Scientist: Our target is TsaE, a bacterial protein needed for the threonylcarbamoyladenosine modification of tRNA. The site is mostly loops, bordered by helices and strands, and the binder is an antibody Fv.

Target: MVRPVRRCGSDEETQRAGEEFVHLVRAGDVVILNGPLGAGKTTFVKGLARGLGVRERVVSPTFTMVRDYATDGRGGITHLHHADVYRASGPGDILDLDLHEWREESALVVVEWGERAADLFGEVNLTVNFTPDDSTEARDLEVVGPESLARSGEIAHWEGR

Starting Fv: VH: QVQLVQSGAEVKKPGSSVKVSCKASGGTFSASVIHWVRQAPGQGLEWMGGIDPSSGTTDYNQRFKGRVTITADESTSTAYMELSSLRSEDTAVYYCAREDLDTDYYGLLDYWGQGTLVTVSS VL: DIVMTQTPLSLSVTPGQPASISCRSSQSVDNFSGDPILHWYLQKPGQSPQLLIYFASNRASGVPDRFSGSGSGTDFTLKISRVEAEDVGVYYCMQSLETPYTFGQGTKLEIK

Colleague: Every structure and binding verdict here comes from computation, with no measurement behind it. H: and L: mark the antibody's heavy and light chains, target residues have no prefix, and numbering is sequential along each chain.

Scientist: With the starting Fv as the baseline, what do H:D52->M, H:E99->L and H:D102->E do?

Colleague: They are predicted to be damaging. In the baseline, H:D52 forms a salt bridge with R67, and H:D102 with K46 and R57, while H:E99 has no steady partner. The mutant cannot be placed reliably, so lost charge pairing is only a possible cause.

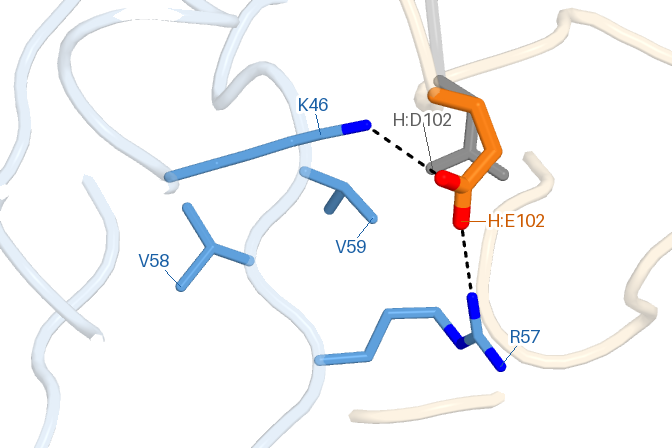
H:D102->E near K46, R57, V58 and V59, with the old side chain gray, the new orange and target residues blue. Dashes in these pictures mark polar contacts in a single prediction; some don't hold up in repeat predictions, and the text doesn't count them.

Scientist: And L:I37->L?

Colleague: It is predicted to be harmless but no improvement, so the baseline stays. Both hydrophobic isomers rest against Y86.

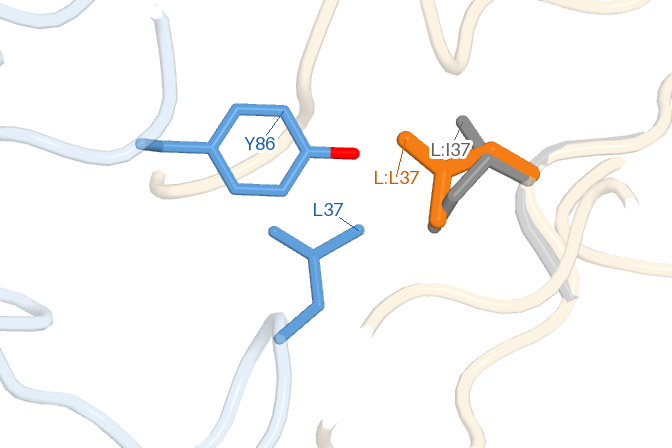
L:I37->L beside target L37 and Y86, with the old binder overlaid on the new pose.

Scientist: What about H:L101->Y, H:Y106->R and L:E98->Q?

Colleague: This mutant is predicted to bind more tightly and becomes the baseline. H:Y106 hydrogen-bonds to S60 and D84; arginine keeps the S60 bond, adds T42, and forms salt bridges with D84 and E112, plausibly suiting that acidic pocket. H:Y101 retains leucine's backbone bond to S60, trades V59 packing for S60, P61 and T62, and hydrogen-bonds to R87. Neither L:E98 nor L:Q98 makes steady contact. No substitution can take sole credit.

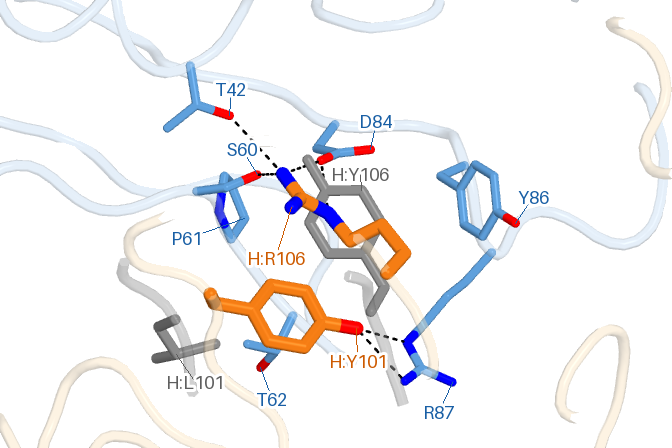
H:Y106->R and H:L101->Y among T42, S60, P61, T62, D84, Y86 and R87.

Scientist: How do H:T57->I, H:Y101->L and L:S33->N fare?

Colleague: They are expected to hurt. H:I57 adds T64 to its F63 contact, and L:N33, like serine, only grazes the target. Leucine keeps the S60 backbone bond but gives up P61 and R87, which may explain the decline.

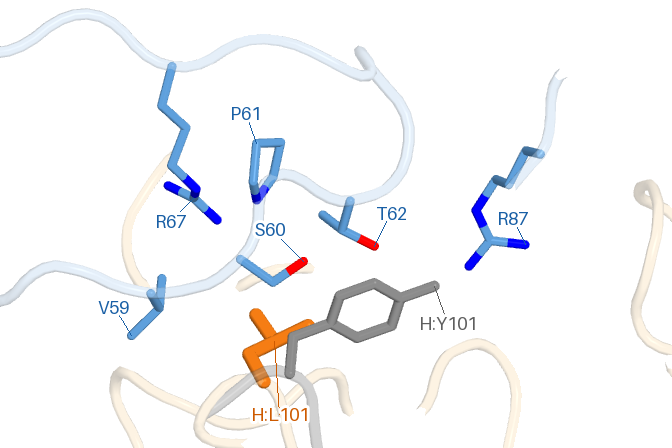
H:Y101->L near V59, S60, P61, T62 and R87.

Scientist: And H:Y101->G alone?

Colleague: That mutant is expected to be a weaker binder. The backbone bond survives, but the packing along S60 to T62 and the R87 bond vanish, suggesting that the side chain itself matters. Glycine may also loosen the loop.

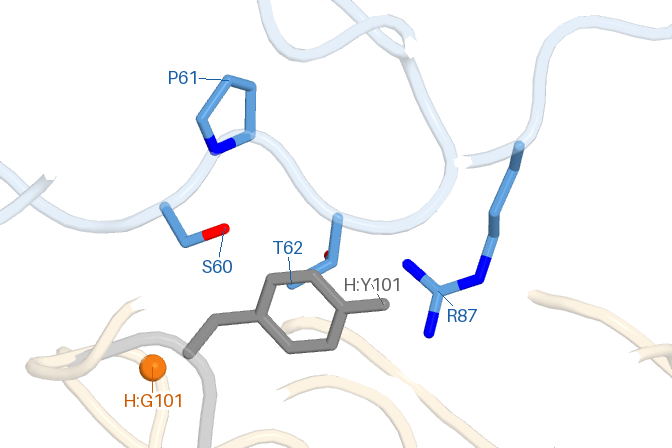
H:Y101->G beside S60, P61, T62 and R87.

Scientist: What of H:T57->N, H:R106->K and L:D35->R?

Colleague: They are predicted to be very harmful, leaving no trustworthy pose. In the baseline, H:T57 touches F63 and L:D35 bonds to the backbone of target L37. Lysine keeps the charge of H:R106 but may not reproduce its spread of hydrogen bonds, though the other substitutions could equally be responsible.

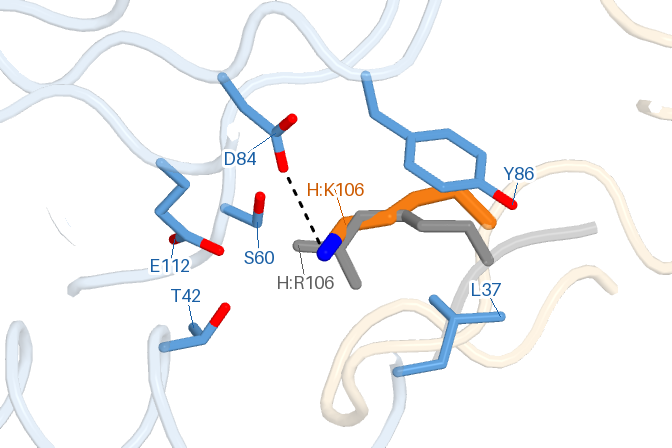
H:R106->K among T42, S60, D84, Y86 and E112.

Scientist: How about H:S32->D, H:S55->D and L:Y101->R?

Colleague: The combination is predicted to be advantageous and becomes the baseline. The contacts do not explain why. Neither aspartate has a steady partner, and L:R101 replaces a hydrogen bond to R87 with a nearby like charge. H:E99 and H:Y101 also lose R87, while H:E99 gains a bond to Y86, and H:D104 to the T43 backbone.

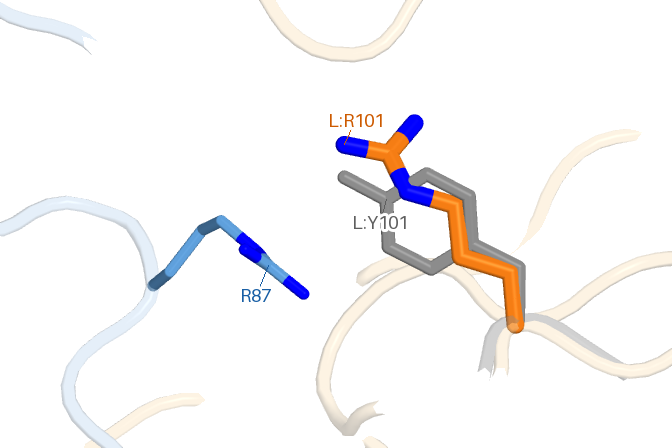
L:Y101->R beside R87, with the old binder overlaid on the new pose.

Scientist: What happens with H:E99->R, L:D35->S and L:S96->R?

Colleague: The mutant is predicted to bind far more weakly, and its placement is uncertain. The original residues contact Y86, W113 and R87, respectively. More positive charge near R87 could be repulsive.

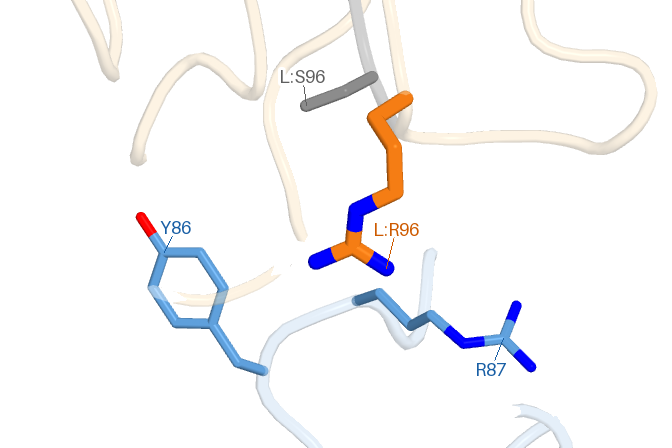
L:S96->R near Y86 and R87.

Scientist: And H:E99->Q, H:Y101->E and L:F55->Y?

Colleague: These are expected to hurt badly. H:Q99 bonds to T62 instead of Y86. H:E101 keeps the S60 backbone bond and bonds to T62, but leaves P61. L:Y55 holds target L37 while losing Y86 and W113. Reduced packing against these rings may outweigh the new polar contacts.

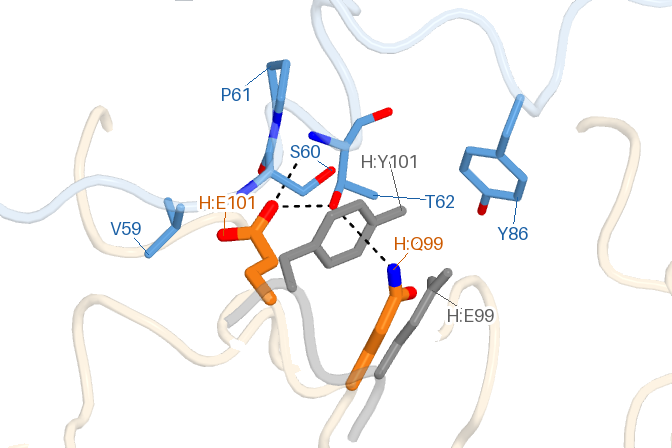
H:Y101->E and H:E99->Q near V59, S60, P61, T62 and Y86.

Scientist: What do H:D59->L, H:R106->A and L:L97->E give?

Colleague: They are predicted to be severely damaging, and the pose shifts. H:L59 still meets F63, but alanine cannot reach D84 or E112, and L:E97 exchanges R87 and S89 for a bond to Y86. The lost salt bridges are a likely contributor.

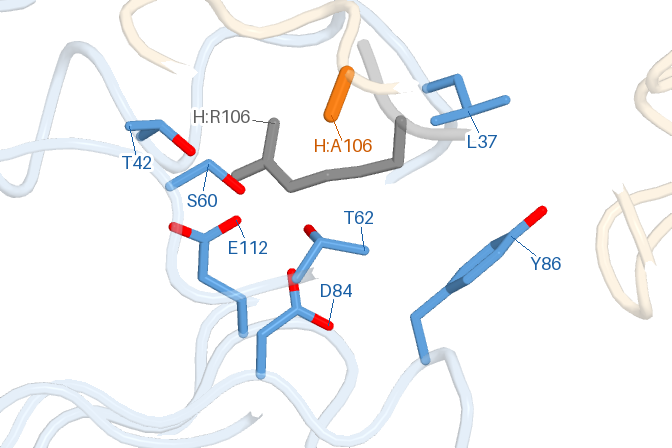
H:R106->A among T42, S60, D84, Y86 and E112.

Scientist: What about H:Y101->W?

Colleague: It is predicted to be harmful. Tryptophan keeps tyrosine's contacts and adds Y86, so contacts alone do not account for this. Perhaps the larger ring fits less comfortably.

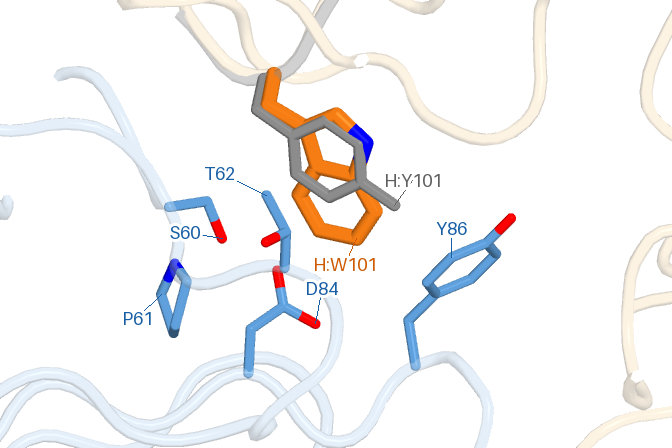
H:Y101->W beside S60, P61, T62, D84 and Y86.

Scientist: And H:A31->M, H:D59->T and L:F32->D?

Colleague: This is expected to be a much weaker binder, with no dependable pose. In the baseline, H:A31 skims R57 and V59, H:D59 meets F63, and L:F32 nestles against S89, G90, P91, I94 and A117. Aspartate probably suits that largely nonpolar patch poorly, although its effect is not isolated.

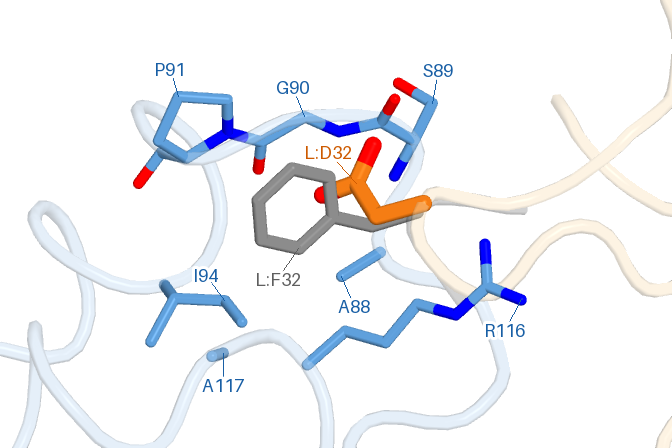
L:F32->D near S89, G90, P91, I94 and A117, with the mutant overlaid on the earlier pose.

Scientist: How does L:S33->N do alone?

Colleague: It is predicted to be helpful and joins the baseline. Serine only brushes W113 and R116, whereas the longer asparagine hydrogen-bonds to E115 and R116, plausibly anchoring this loop. The same substitution appears in the losing mutant with H:T57->I and H:Y101->L, so companions or background can mask a benefit.

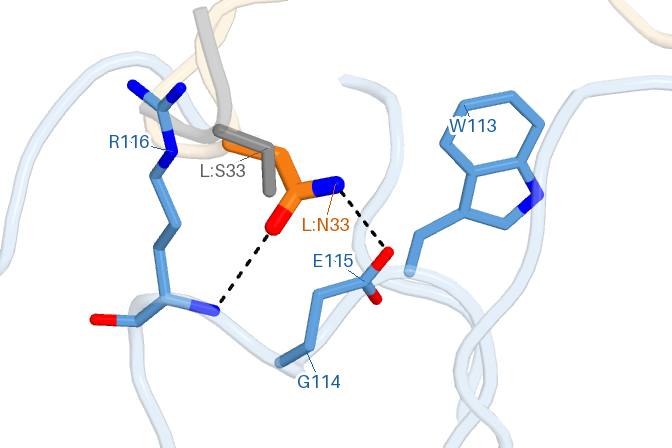
L:S33->N beside W113, G114, E115 and R116.

Scientist: What about H:D52->Y, H:R106->Y and H:G107->W?

Colleague: That mutant is predicted to bind much more weakly. H:W107 gains packing against T62, Y86 and R87, where glycine hardly reaches Y86. However, H:Y52 forfeits the salt bridge to R67, and H:Y106 those to D84 and E112. Added bulk apparently does not compensate.

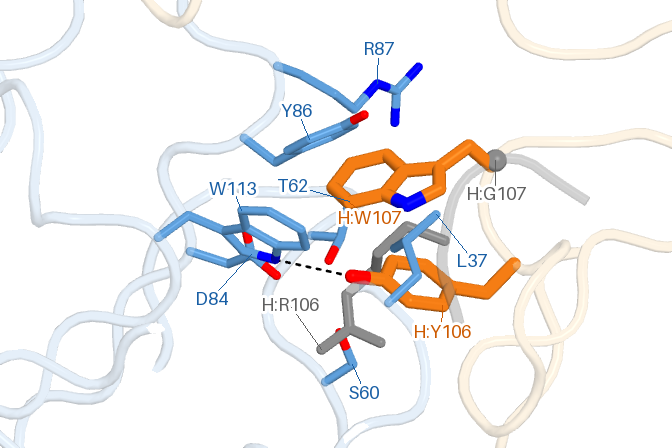
H:R106->Y and H:G107->W near T62, D84, Y86, R87 and W113.

Scientist: Which design comes out best?

Colleague: The one carrying H:S32->D, H:S55->D, H:L101->Y, H:Y106->R, L:S33->N, L:E98->Q and L:Y101->R. It is expected to be a far stronger binder than the start, with a confidently modelled interface.

Its sequence: VH: QVQLVQSGAEVKKPGSSVKVSCKASGGTFSADVIHWVRQAPGQGLEWMGGIDPSDGTTDYNQRFKGRVTITADESTSTAYMELSSLRSEDTAVYYCAREDYDTDYRGLLDYWGQGTLVTVSS VL: DIVMTQTPLSLSVTPGQPASISCRSSQSVDNFNGDPILHWYLQKPGQSPQLLIYFASNRASGVPDRFSGSGSGTDFTLKISRVEAEDVGVYYCMQSLQTPRTFGQGTKLEIK

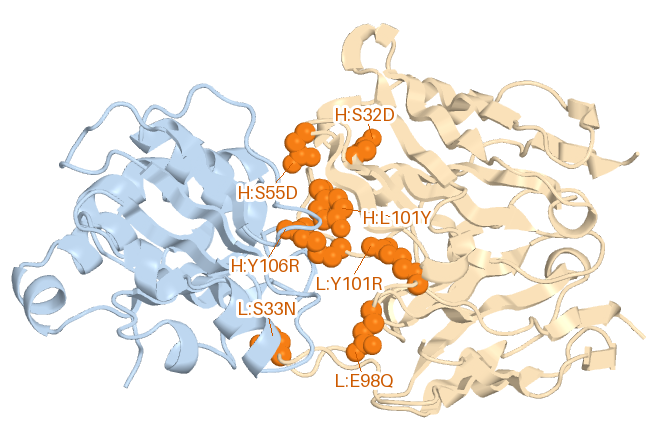
The final complex, with the target pale blue, the binder pale orange and side chains that differ from the start as orange spheres.

Scientist: So what does this target want?

Colleague: The predictions favor complementary charges: H:R106 facing D84 and E112, H:D52 facing R67, and H:D102 facing K46 and R57. They also favor aromatic packing, with L:F32 near P91 and L:F55 against Y86 and W113. Those preferences rest on grouped substitutions. Single substitutions support H:Y101 along S60 to T62 over glycine or tryptophan, the amide of L:N33 beside E115 and R116, and either L:I37 or L:L37 against Y86. The predictions argue against stripping the salt bridges, replacing those aromatics with acids, or assuming that a bigger side chain fits better.